# Mutating a minibinder against a hemerythrin-like protein

The target is a hemerythrin-like domain-containing protein from Actinomycetes.

Target sequence: MSIDPPESLAISEARLLHRVHRVATSLLADAAQRDTVPSAALAELRDFLVAGLLHYHESEENMLWPQLITAAPAGGTGLIELSAEHDDLEAALDTLDAVALRGGEDRTELVMAATVVRDLVDTHLEHGETLLFPALAAHVSDAAWTEFSRSVIASAPPVGAHLGLGFFEQAGTPAELAVITANLPQSALQLIPAMRERARATLNSLQANDQR

Starting binder sequence: MSRRERRRVSRRSFLDDLLESAEALGVDLEEARRLAREAFRLSDETGRIDEALYRKVREAVKEALERHEEEERRR

In silico complex, binder last:
């Protein structure tokens, strides 16, 4: 049999997450420009991105970088550079978080802040794919990645969890989703139908291309 | 625990782990550990980590790793 070997779990899930972050940050920057999109939907997406990106970056630094530096010291400077980018992202995310979204307000500030976050995320994810993914593939076993992933989920703020589900279901293959679902606590599994319903409603509002 | 306190704890933990990992590799961390002691002392006194000092510690570790890698290539 001559097929490409499957990617490691770490690469598969990190690549999926990168797709989610690219789609979600681009969606916010684009949707903010459309005055037909409700402020409540923009706030939900903004809050999801702020909480989610900050949480994931802290998780990488606290739970992933140490094992990678120990395993592959030559790559340590690249991880430190990625951490410096996390600081820039945190400042941009703090600015985005502070934007007032009280219906009827001018959206210039939101568009500007969301665009900065999108652009920084796009660059950061490219650097991660160059600087981090080789180390993930070489040094992070499926078991180590599963433990990391479960810890990230268990410590995640609940803010925007329905949108997280929505983006993962939109971007992931059935196989990728099965792996993510296996890492969810039983209480979260019970909430999936309600979360999916809510995600669909909000994403429809955000993604509608209404030219009326 | 507040998001600010969680961030302070996470940054301290990251620096500790970074220093421990580099020390296990034999990296000369004298300057980085000096800066880290100052950063942690100030953090304990104020309840916050000084952003500029945190970045200095991280940069000092990066520079130490770069010097160590250069020395390893010369052996």
């Amino acid at each position: 049999m001559s097929i490409d070997p499957p990617e490691s779990l770490a690469i598969s899930e990190a690549r999926l997450l990168h797709r989610v972050h690219r789609v979600a940050t681009s969606l916010l920057a684009d949707a903010a420009q459309r005055d037909t999109v409700p402020s409540a939907a923009l706030a939900e997406l903004r809050d999801f991105l702020v909480a989610g990106l900050l949480h994931y970056h802290e998780s990488e630094e606290n739970m992933l970088w140490p094992q990678l530096i120990t395993a592959a010291p030559a790559g340590g400077t690249g991880l430190i550079e990625l951490s410096a980018e996390h600081d820039d992202l945190e400042a941009a995310l703090d600015t985005l978080d502070a934007v007032a979204l009280r219906g009827g307000e001018d959206r210039t500030e939101l568009v500007m802040a969301a665009t900065v976050v999108r652009d920084l995320v796009d660059t950061h994810l490219e650097h991660g794919e160059t600087l981090l993914f080789p180390a993930l593939a070489a040094h992070v076993s499926d078991a180590a990645w599963t433990e990391f992933s479960r810890s990230v989920i268990a410590s995640a703020p609940p803010v925007g969890a329905h949108l997280g589900l929505g983006f993962f279901e939109q971007a992931g293959t059935p196989a990728e989703l099965a792996v993510i679902t296996a890492n969810l606590p039983q209480s979260a599994l019970q909430l999936i139908p309600a979360m999916r319903e809510r995600a669909r409603a909000t994403l429809n509002s955000l993604q509608a291309n209404d030219q009326r | 625990m507040s998001r600010r306190e969680r961030r302070r704890v996470s940054r301290r933990s990251f620096l500790d782990d970074l220093l421990e990992s580099a020390e296990a590799l034999g990296v000369d961390l004298e300057e980085a550990r000096r800066l880290a002691r100052e950063a942690f002392r100030l953090s304990d006194e104020t309840g916050r980590i000084d952003e500029a000092l945190y970045r200095k510690v991280r940069e000092a570790v990066k520079e130490a790793l770069e010097r160590h890698e250069e020395e390893e290539r010369r052996r």

Every structure and binding outcome here is a prediction from a modeled interface, not a measurement.

Problem: Round 1 mutates leucine 65 to alanine in the starting binder's third helix. What does a smaller side chain do here?

Solution: The mutation is computed to be strongly unfavorable, so the starting design stays as the reference, the best design so far and the base for the next round. Leu65 rests against target Gly76 and Thr77, and with alanine the binder cannot be placed reliably. A lone methyl group is probably too short to cover that patch.

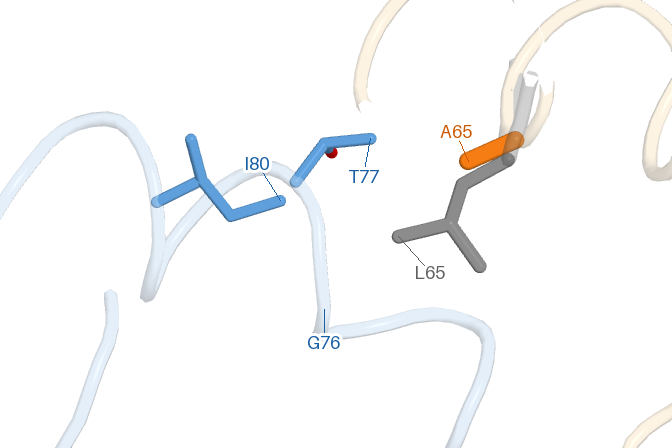
Leucine 65 to alanine, laid onto the earlier pose, with the old side chain gray, the new one orange and target Gly76, Thr77 and Ile80 blue. The close-ups each come from a single predicted structure, whose polar contacts are dashed; the discussion ignores those that don't recur across predictions.

Problem: In round 2, what comes of changing arginine 11 to lysine in the binder's first helix?

Solution: This is computed to be strongly favorable, and the variant becomes the reference. Arg11 forms a salt bridge with target Asp87, while Lys11 bridges to Glu61 as well. Binder Ser10 gains a hydrogen bond to target Glu61, and binder Arg6 and Asp17 settle against target Glu58 and Ile69, respectively, though the third helix loses some packing. The slimmer lysine may let the first helix sit better.

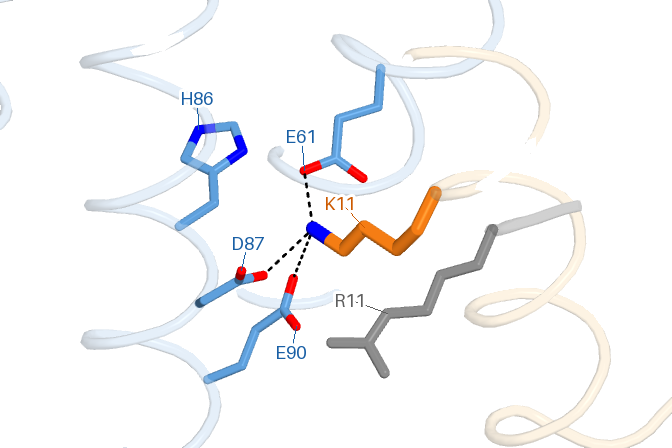
Arginine 11 to lysine, with target Glu61, His86, Asp87 and Glu90.

Problem: Round 3 takes lysine 62 to glutamine in the binder's third helix. How does a neutral amide compare?

Solution: Glutamine is computed to be highly unfavorable, and Lys62 stays. Both side chains touch target Thr77, but only lysine makes a salt bridge with Glu81, a likely source of the difference. Some first-helix contacts also disappear, including the bridge from binder Lys11 to target Glu61.

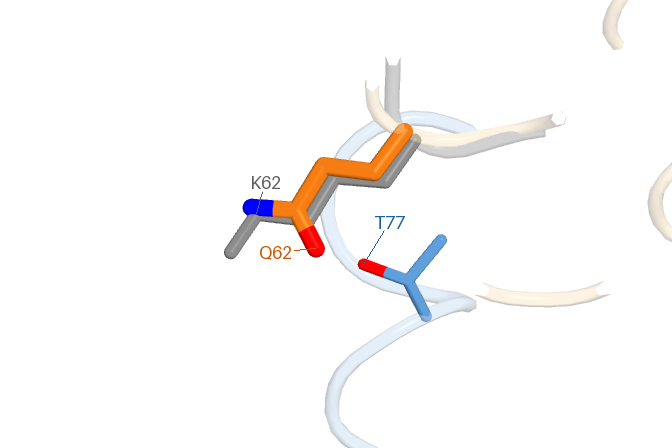
Lysine 62 to glutamine beside target Thr77, with the old binder laid onto the new pose.

Problem: Round 4 combines leucine 18 to serine in the binder's first helix with valine 61 to threonine and leucine 65 to glutamine in the third. What is their joint effect?

Solution: The set is computed to be strongly unfavorable and is dropped. In the reference, Leu18 lies against target Ile69 and Ile80, Val61 against Ile80, and Leu65 against Thr77. The variant has no dependable bound arrangement. Polar groups probably suit this largely hydrophobic surface poorly, though no single mutation can be blamed.

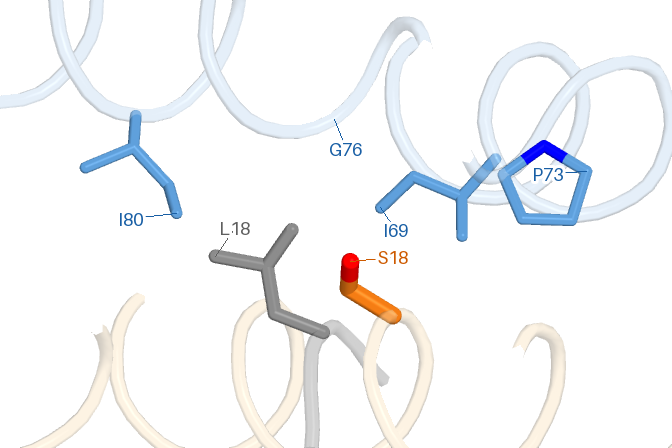
Leucine 18 to serine, with target Ile69, Pro73, Gly76 and Ile80.

Problem: What happens in round 5, which mutates arginine 58 to leucine in the binder's third helix?

Solution: The reference holds, as leucine is computed to be very unfavorable. Arg58 lies across target Ile80 and Ala84 and ends in a salt bridge with Asp87. Leucine keeps only the Ile80 contact, and binder Ser10 and Lys11 lose their links to target Glu61. Arginine seems suited to this boundary between nonpolar and acidic surface because it has both a long stem and a charged tip.

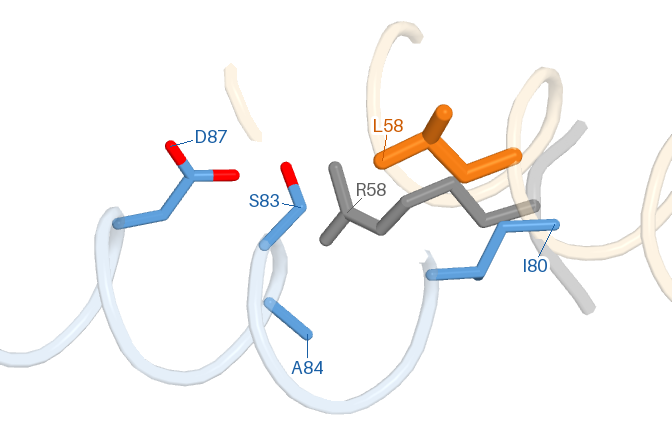
Arginine 58 to leucine, with target Ile80, Ser83, Ala84 and Asp87.

Problem: Round 6 changes leucine 18 to phenylalanine. How does an aromatic ring fare at this spot on the binder's first helix?

Solution: It is computed to be unfavorable by a wide margin, so Leu18 remains. The ring keeps leucine's contacts with target Ile69 and Ile80 and adds Gly76. Elsewhere, binder Asp17 leaves target Ile69, binder Leu25 leaves Ala74, and binder Arg7 trades Asp87 for Asp94. The added bulk may disturb the fit along the helix.

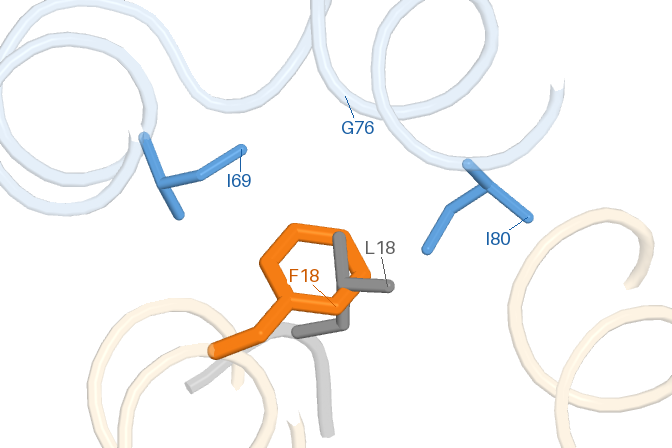
Leucine 18 to phenylalanine, with target Ile69, Gly76 and Ile80.

Problem: Round 7 mutates the binder's arginine 6 to histidine, lysine 11 to histidine and arginine 58 to serine. What follows?

Solution: Together they are computed to be unfavorable, and none is kept. The salt bridges these positions make with target Glu58, Glu61 and Asp87 vanish. His6 has no lasting partner, His11 touches target Ser83 and hydrogen bonds to Asp87, and Ser58 meets Thr77 and Ile80. Removing positive charge opposite an acidic surface is a plausible cause, but the individual effects cannot be separated.

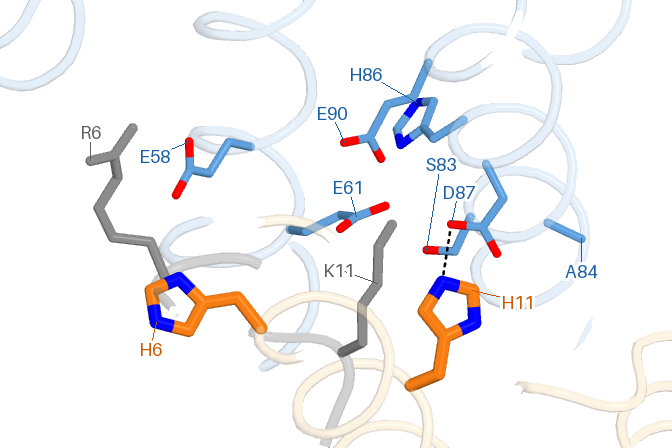
Lysine 11 to histidine and arginine 6 to histidine, with target residues including Glu58, Glu61, Ser83 and Asp87.

Problem: In round 8, what does arginine 6 to methionine do near the start of the binder's first helix?

Solution: This mutation is computed to be strongly unfavorable, leaving the reference unchanged. Arg6 both leans on target Glu58 and pairs with its charge, whereas methionine only grazes it. Binder Arg7 also loses its bridge to target Asp87. A long side chain apparently cannot stand in for a charged one here.

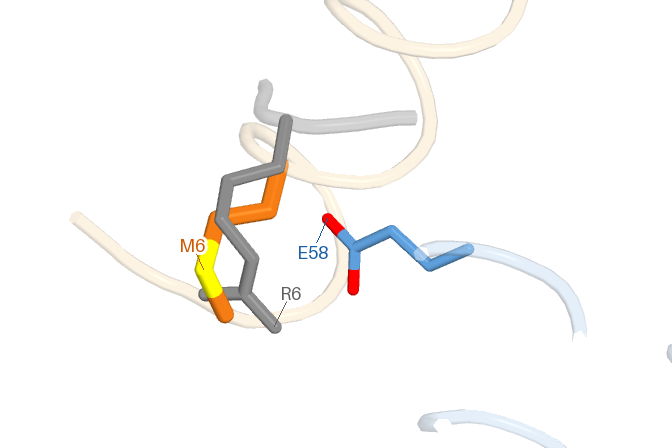
Arginine 6 to methionine, with target Glu58.

Problem: Round 9 mutates valine 61 to isoleucine in the binder's third helix. Does one extra carbon matter?

Solution: Isoleucine is computed to be favorable and joins Lys11 in the new reference. Like valine, it sits against target Ile80, and nearby binder Leu65 regains its contact with target Gly76. The larger side chain probably fills the space more snugly while staying branched and hydrophobic.

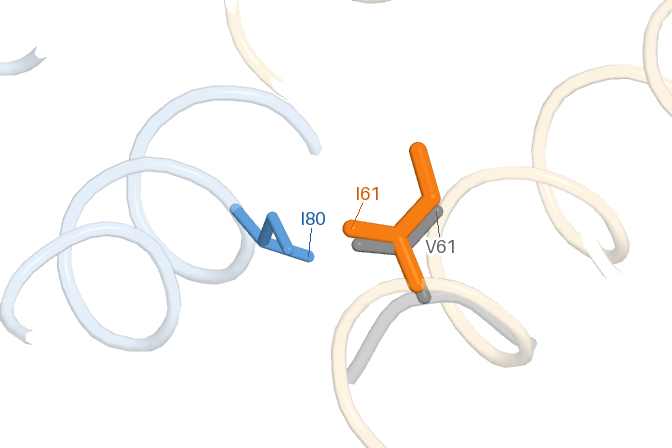
Valine 61 to isoleucine, with target Ile80.

Problem: Round 10 changes glutamate 45 to arginine in the binder's second helix. What does this charge reversal bring?

Solution: The reversal is computed to be highly unfavorable, and Glu45 is retained. Neither side chain makes a persistent contact with the target, so the contacts do not explain this result.

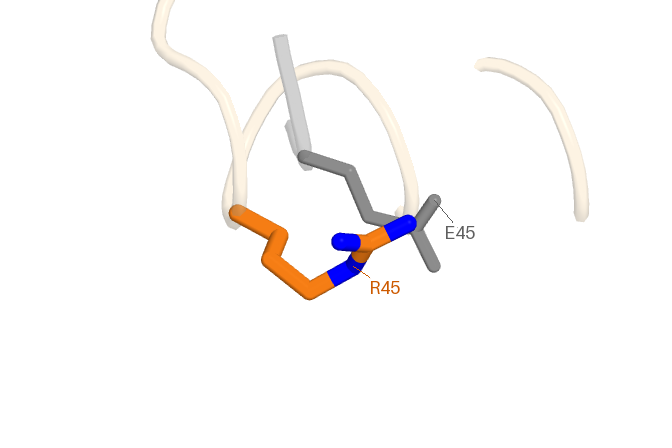
Glutamate 45 to arginine, with no target residue close enough to be drawn.

Problem: How does the binder respond in round 11 to mutating lysine 62 to tyrosine?

Solution: Tyrosine is computed to be strongly unfavorable and is not carried forward. Lys62 runs along target Thr77 and Ile80 and bridges to Glu81, while Tyr62 finds no stable partner. The binder shifts, its Arg7 losing target Asp87 and its Arg58 losing Ala84. As with glutamine, the missing positive charge is a likely factor.

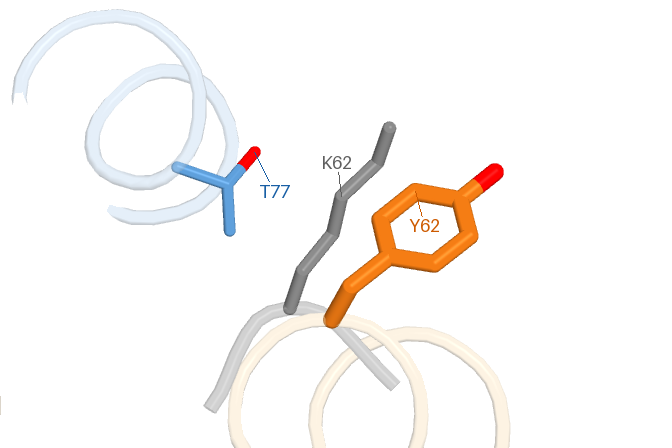
Lysine 62 to tyrosine beside target Thr77, with the old binder laid onto the new pose.

Problem: Round 12 brings aspartate 17 to isoleucine in the binder's first helix, plus arginine 58 to lysine and leucine 65 to phenylalanine in the third. How does the trio do?

Solution: The combination is computed to be very unfavorable, so the reference stands. Ile17 keeps target Ile69 and adds Pro66. Lys58 preserves the bridge to target Asp87 but exchanges Ile80 and Ala84 for Ser83, and Phe65 holds Thr77 while swapping Gly76 for Pro73. Binder Arg7 loses its own bridge to Asp87. The altered packing may fit less well, though the cost cannot be assigned to one mutation.

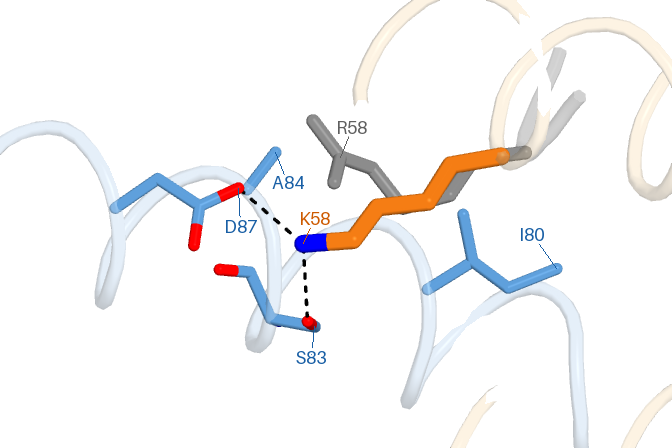
Arginine 58 to lysine, with target Ile80, Ser83, Ala84 and Asp87.

Problem: Round 13 mutates the binder's leucine 65 to asparagine. What does a polar side chain of similar size do?

Solution: Leu65 stays, because asparagine is computed to be strongly unfavorable. Leucine covers target Gly76 and Thr77, whereas the variant yields no trustworthy placement. Taken with the alanine result, this suggests that the position needs both reach and nonpolar character.

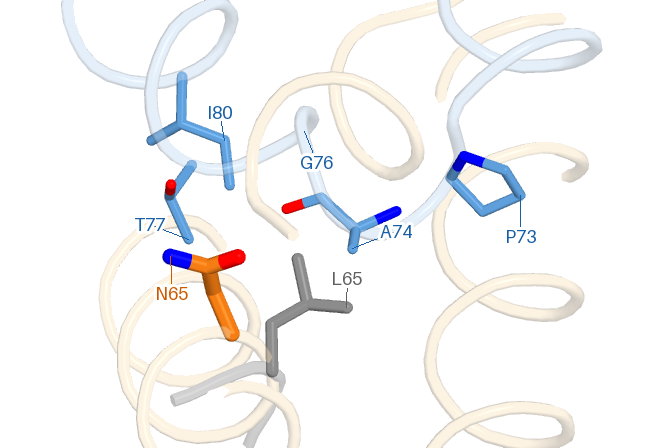
Leucine 65 to asparagine, laid onto the earlier pose, with target Pro73, Ala74, Gly76, Thr77 and Ile80.

Problem: In round 14, what is the effect of changing the binder's lysine 62 to glutamate?

Solution: The effect is computed to be highly unfavorable, and the reference keeps its lysine. In place of the contacts with target Thr77, Ile80 and Glu81, there is no convincing modeled complex. Glutamate would be expected to repel Glu81, and all three replacements tried here remove the charge that pairs with it.

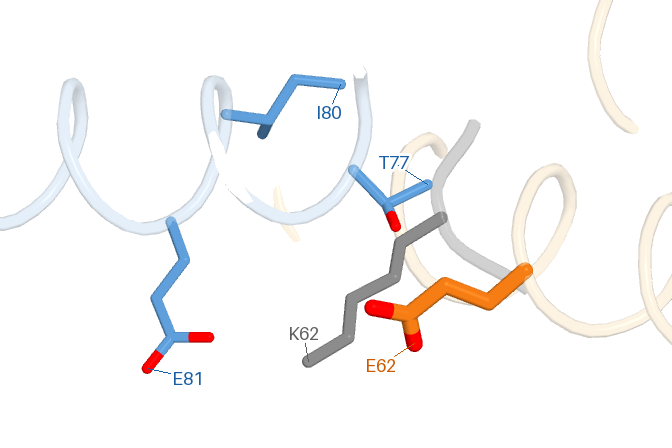
Lysine 62 to glutamate, with target Thr77, Ile80 and Glu81.

Problem: Round 15 joins leucine 25 to tyrosine in the binder's first helix with glutamate 51 to lysine and arginine 58 to leucine in the third. Where does the balance fall?

Solution: Overall, the mutations are computed to be unfavorable and are set aside. Tyr25 touches target Pro73 as leucine does. Glu51 sits near the like charge of target Asp87, and Lys51 turns that into a salt bridge and a backbone hydrogen bond. Leu58, however, again keeps target Ile80 while giving up Ala84 and Asp87. Round 5 makes it the likeliest liability, but the other two mutations are not tested alone.

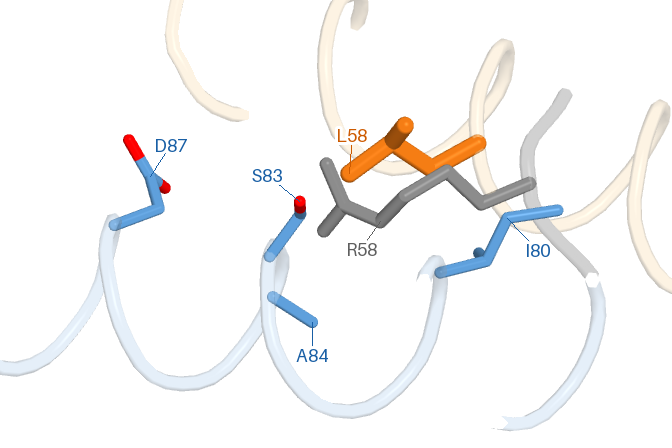
Arginine 58 to leucine in this combination, with target Ile80, Ser83, Ala84 and Asp87.

Problem: Round 16 mutates lysine 11 to glutamine and serine 21 to glycine in the binder's first helix, along with isoleucine 49 to methionine in a loop. What do they do together?

Solution: This set is computed to be favorable, and all three enter the reference. Gln11 gives up lysine's bridges to target Glu61 and Asp87 without a regular partner in return. Gly21 only brushes target Pro73, where serine rests against it, and neither residue at position 49 holds a target contact. Meanwhile, binder Leu18 gains target Gly76, and binder Glu51 is no longer close to Asp87. Better packing and less repulsion may contribute, but no single mutation can be credited. The salt bridges at position 11 appear dispensable in this setting.

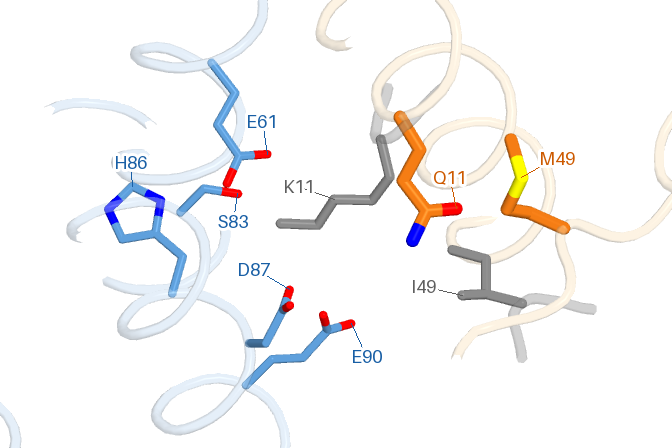
Lysine 11 to glutamine and isoleucine 49 to methionine, with target Glu61, Ser83, His86, Asp87 and Glu90.

The round 16 design is the best overall, and its predicted binding is far more favorable than that of the start. It carries arginine 11 to glutamine, serine 21 to glycine, isoleucine 49 to methionine and valine 61 to isoleucine, and its interface is modeled with confidence.

Final binder sequence: MSRRERRRVSQRSFLDDLLEGAEALGVDLEEARRLAREAFRLSDETGRMDEALYRKVREAIKEALERHEEEERRR

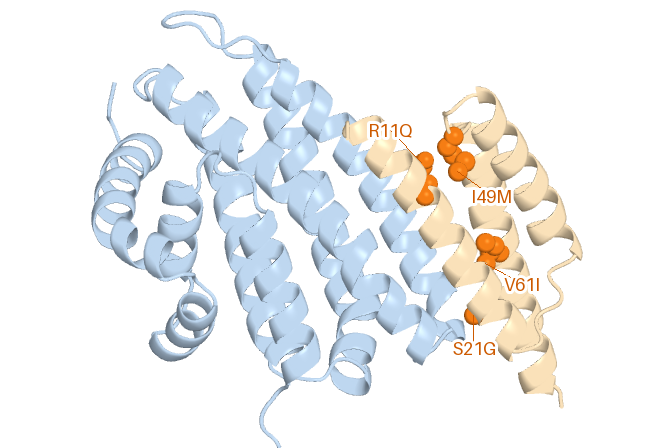
The whole final complex, with the target pale blue, the binder pale orange and side chains that differ from the start as orange spheres.

For this target, the predictions favor a hydrophobic center flanked by positive charge. Binder Phe14, Leu18, Leu25, Ile61 and Leu65 cover the target surface around Trp65, Ile69, Pro73, Gly76, Thr77 and Ile80. Size matters here: leucine is preferred to phenylalanine at 18, isoleucine to valine at 61, and leucine to alanine or asparagine at 65.

Around that center, the models favor binder Arg6 opposite target Glu58, Arg58 opposite Asp87 and Lys62 opposite Glu81. Binder Arg3 and Arg7, though never varied, also pair with the target's acidic stretch of Asp87, Glu90 and Asp94. Position 11 is more flexible, doing better with lysine than arginine and accepting glutamine in the final combination.

The predictions argue against removing the charge at binder positions 6, 58 or 62, making the center polar, or putting arginine at 45. They also caution against judging a mutation by its own new contacts, since a local gain can come with losses elsewhere along the interface.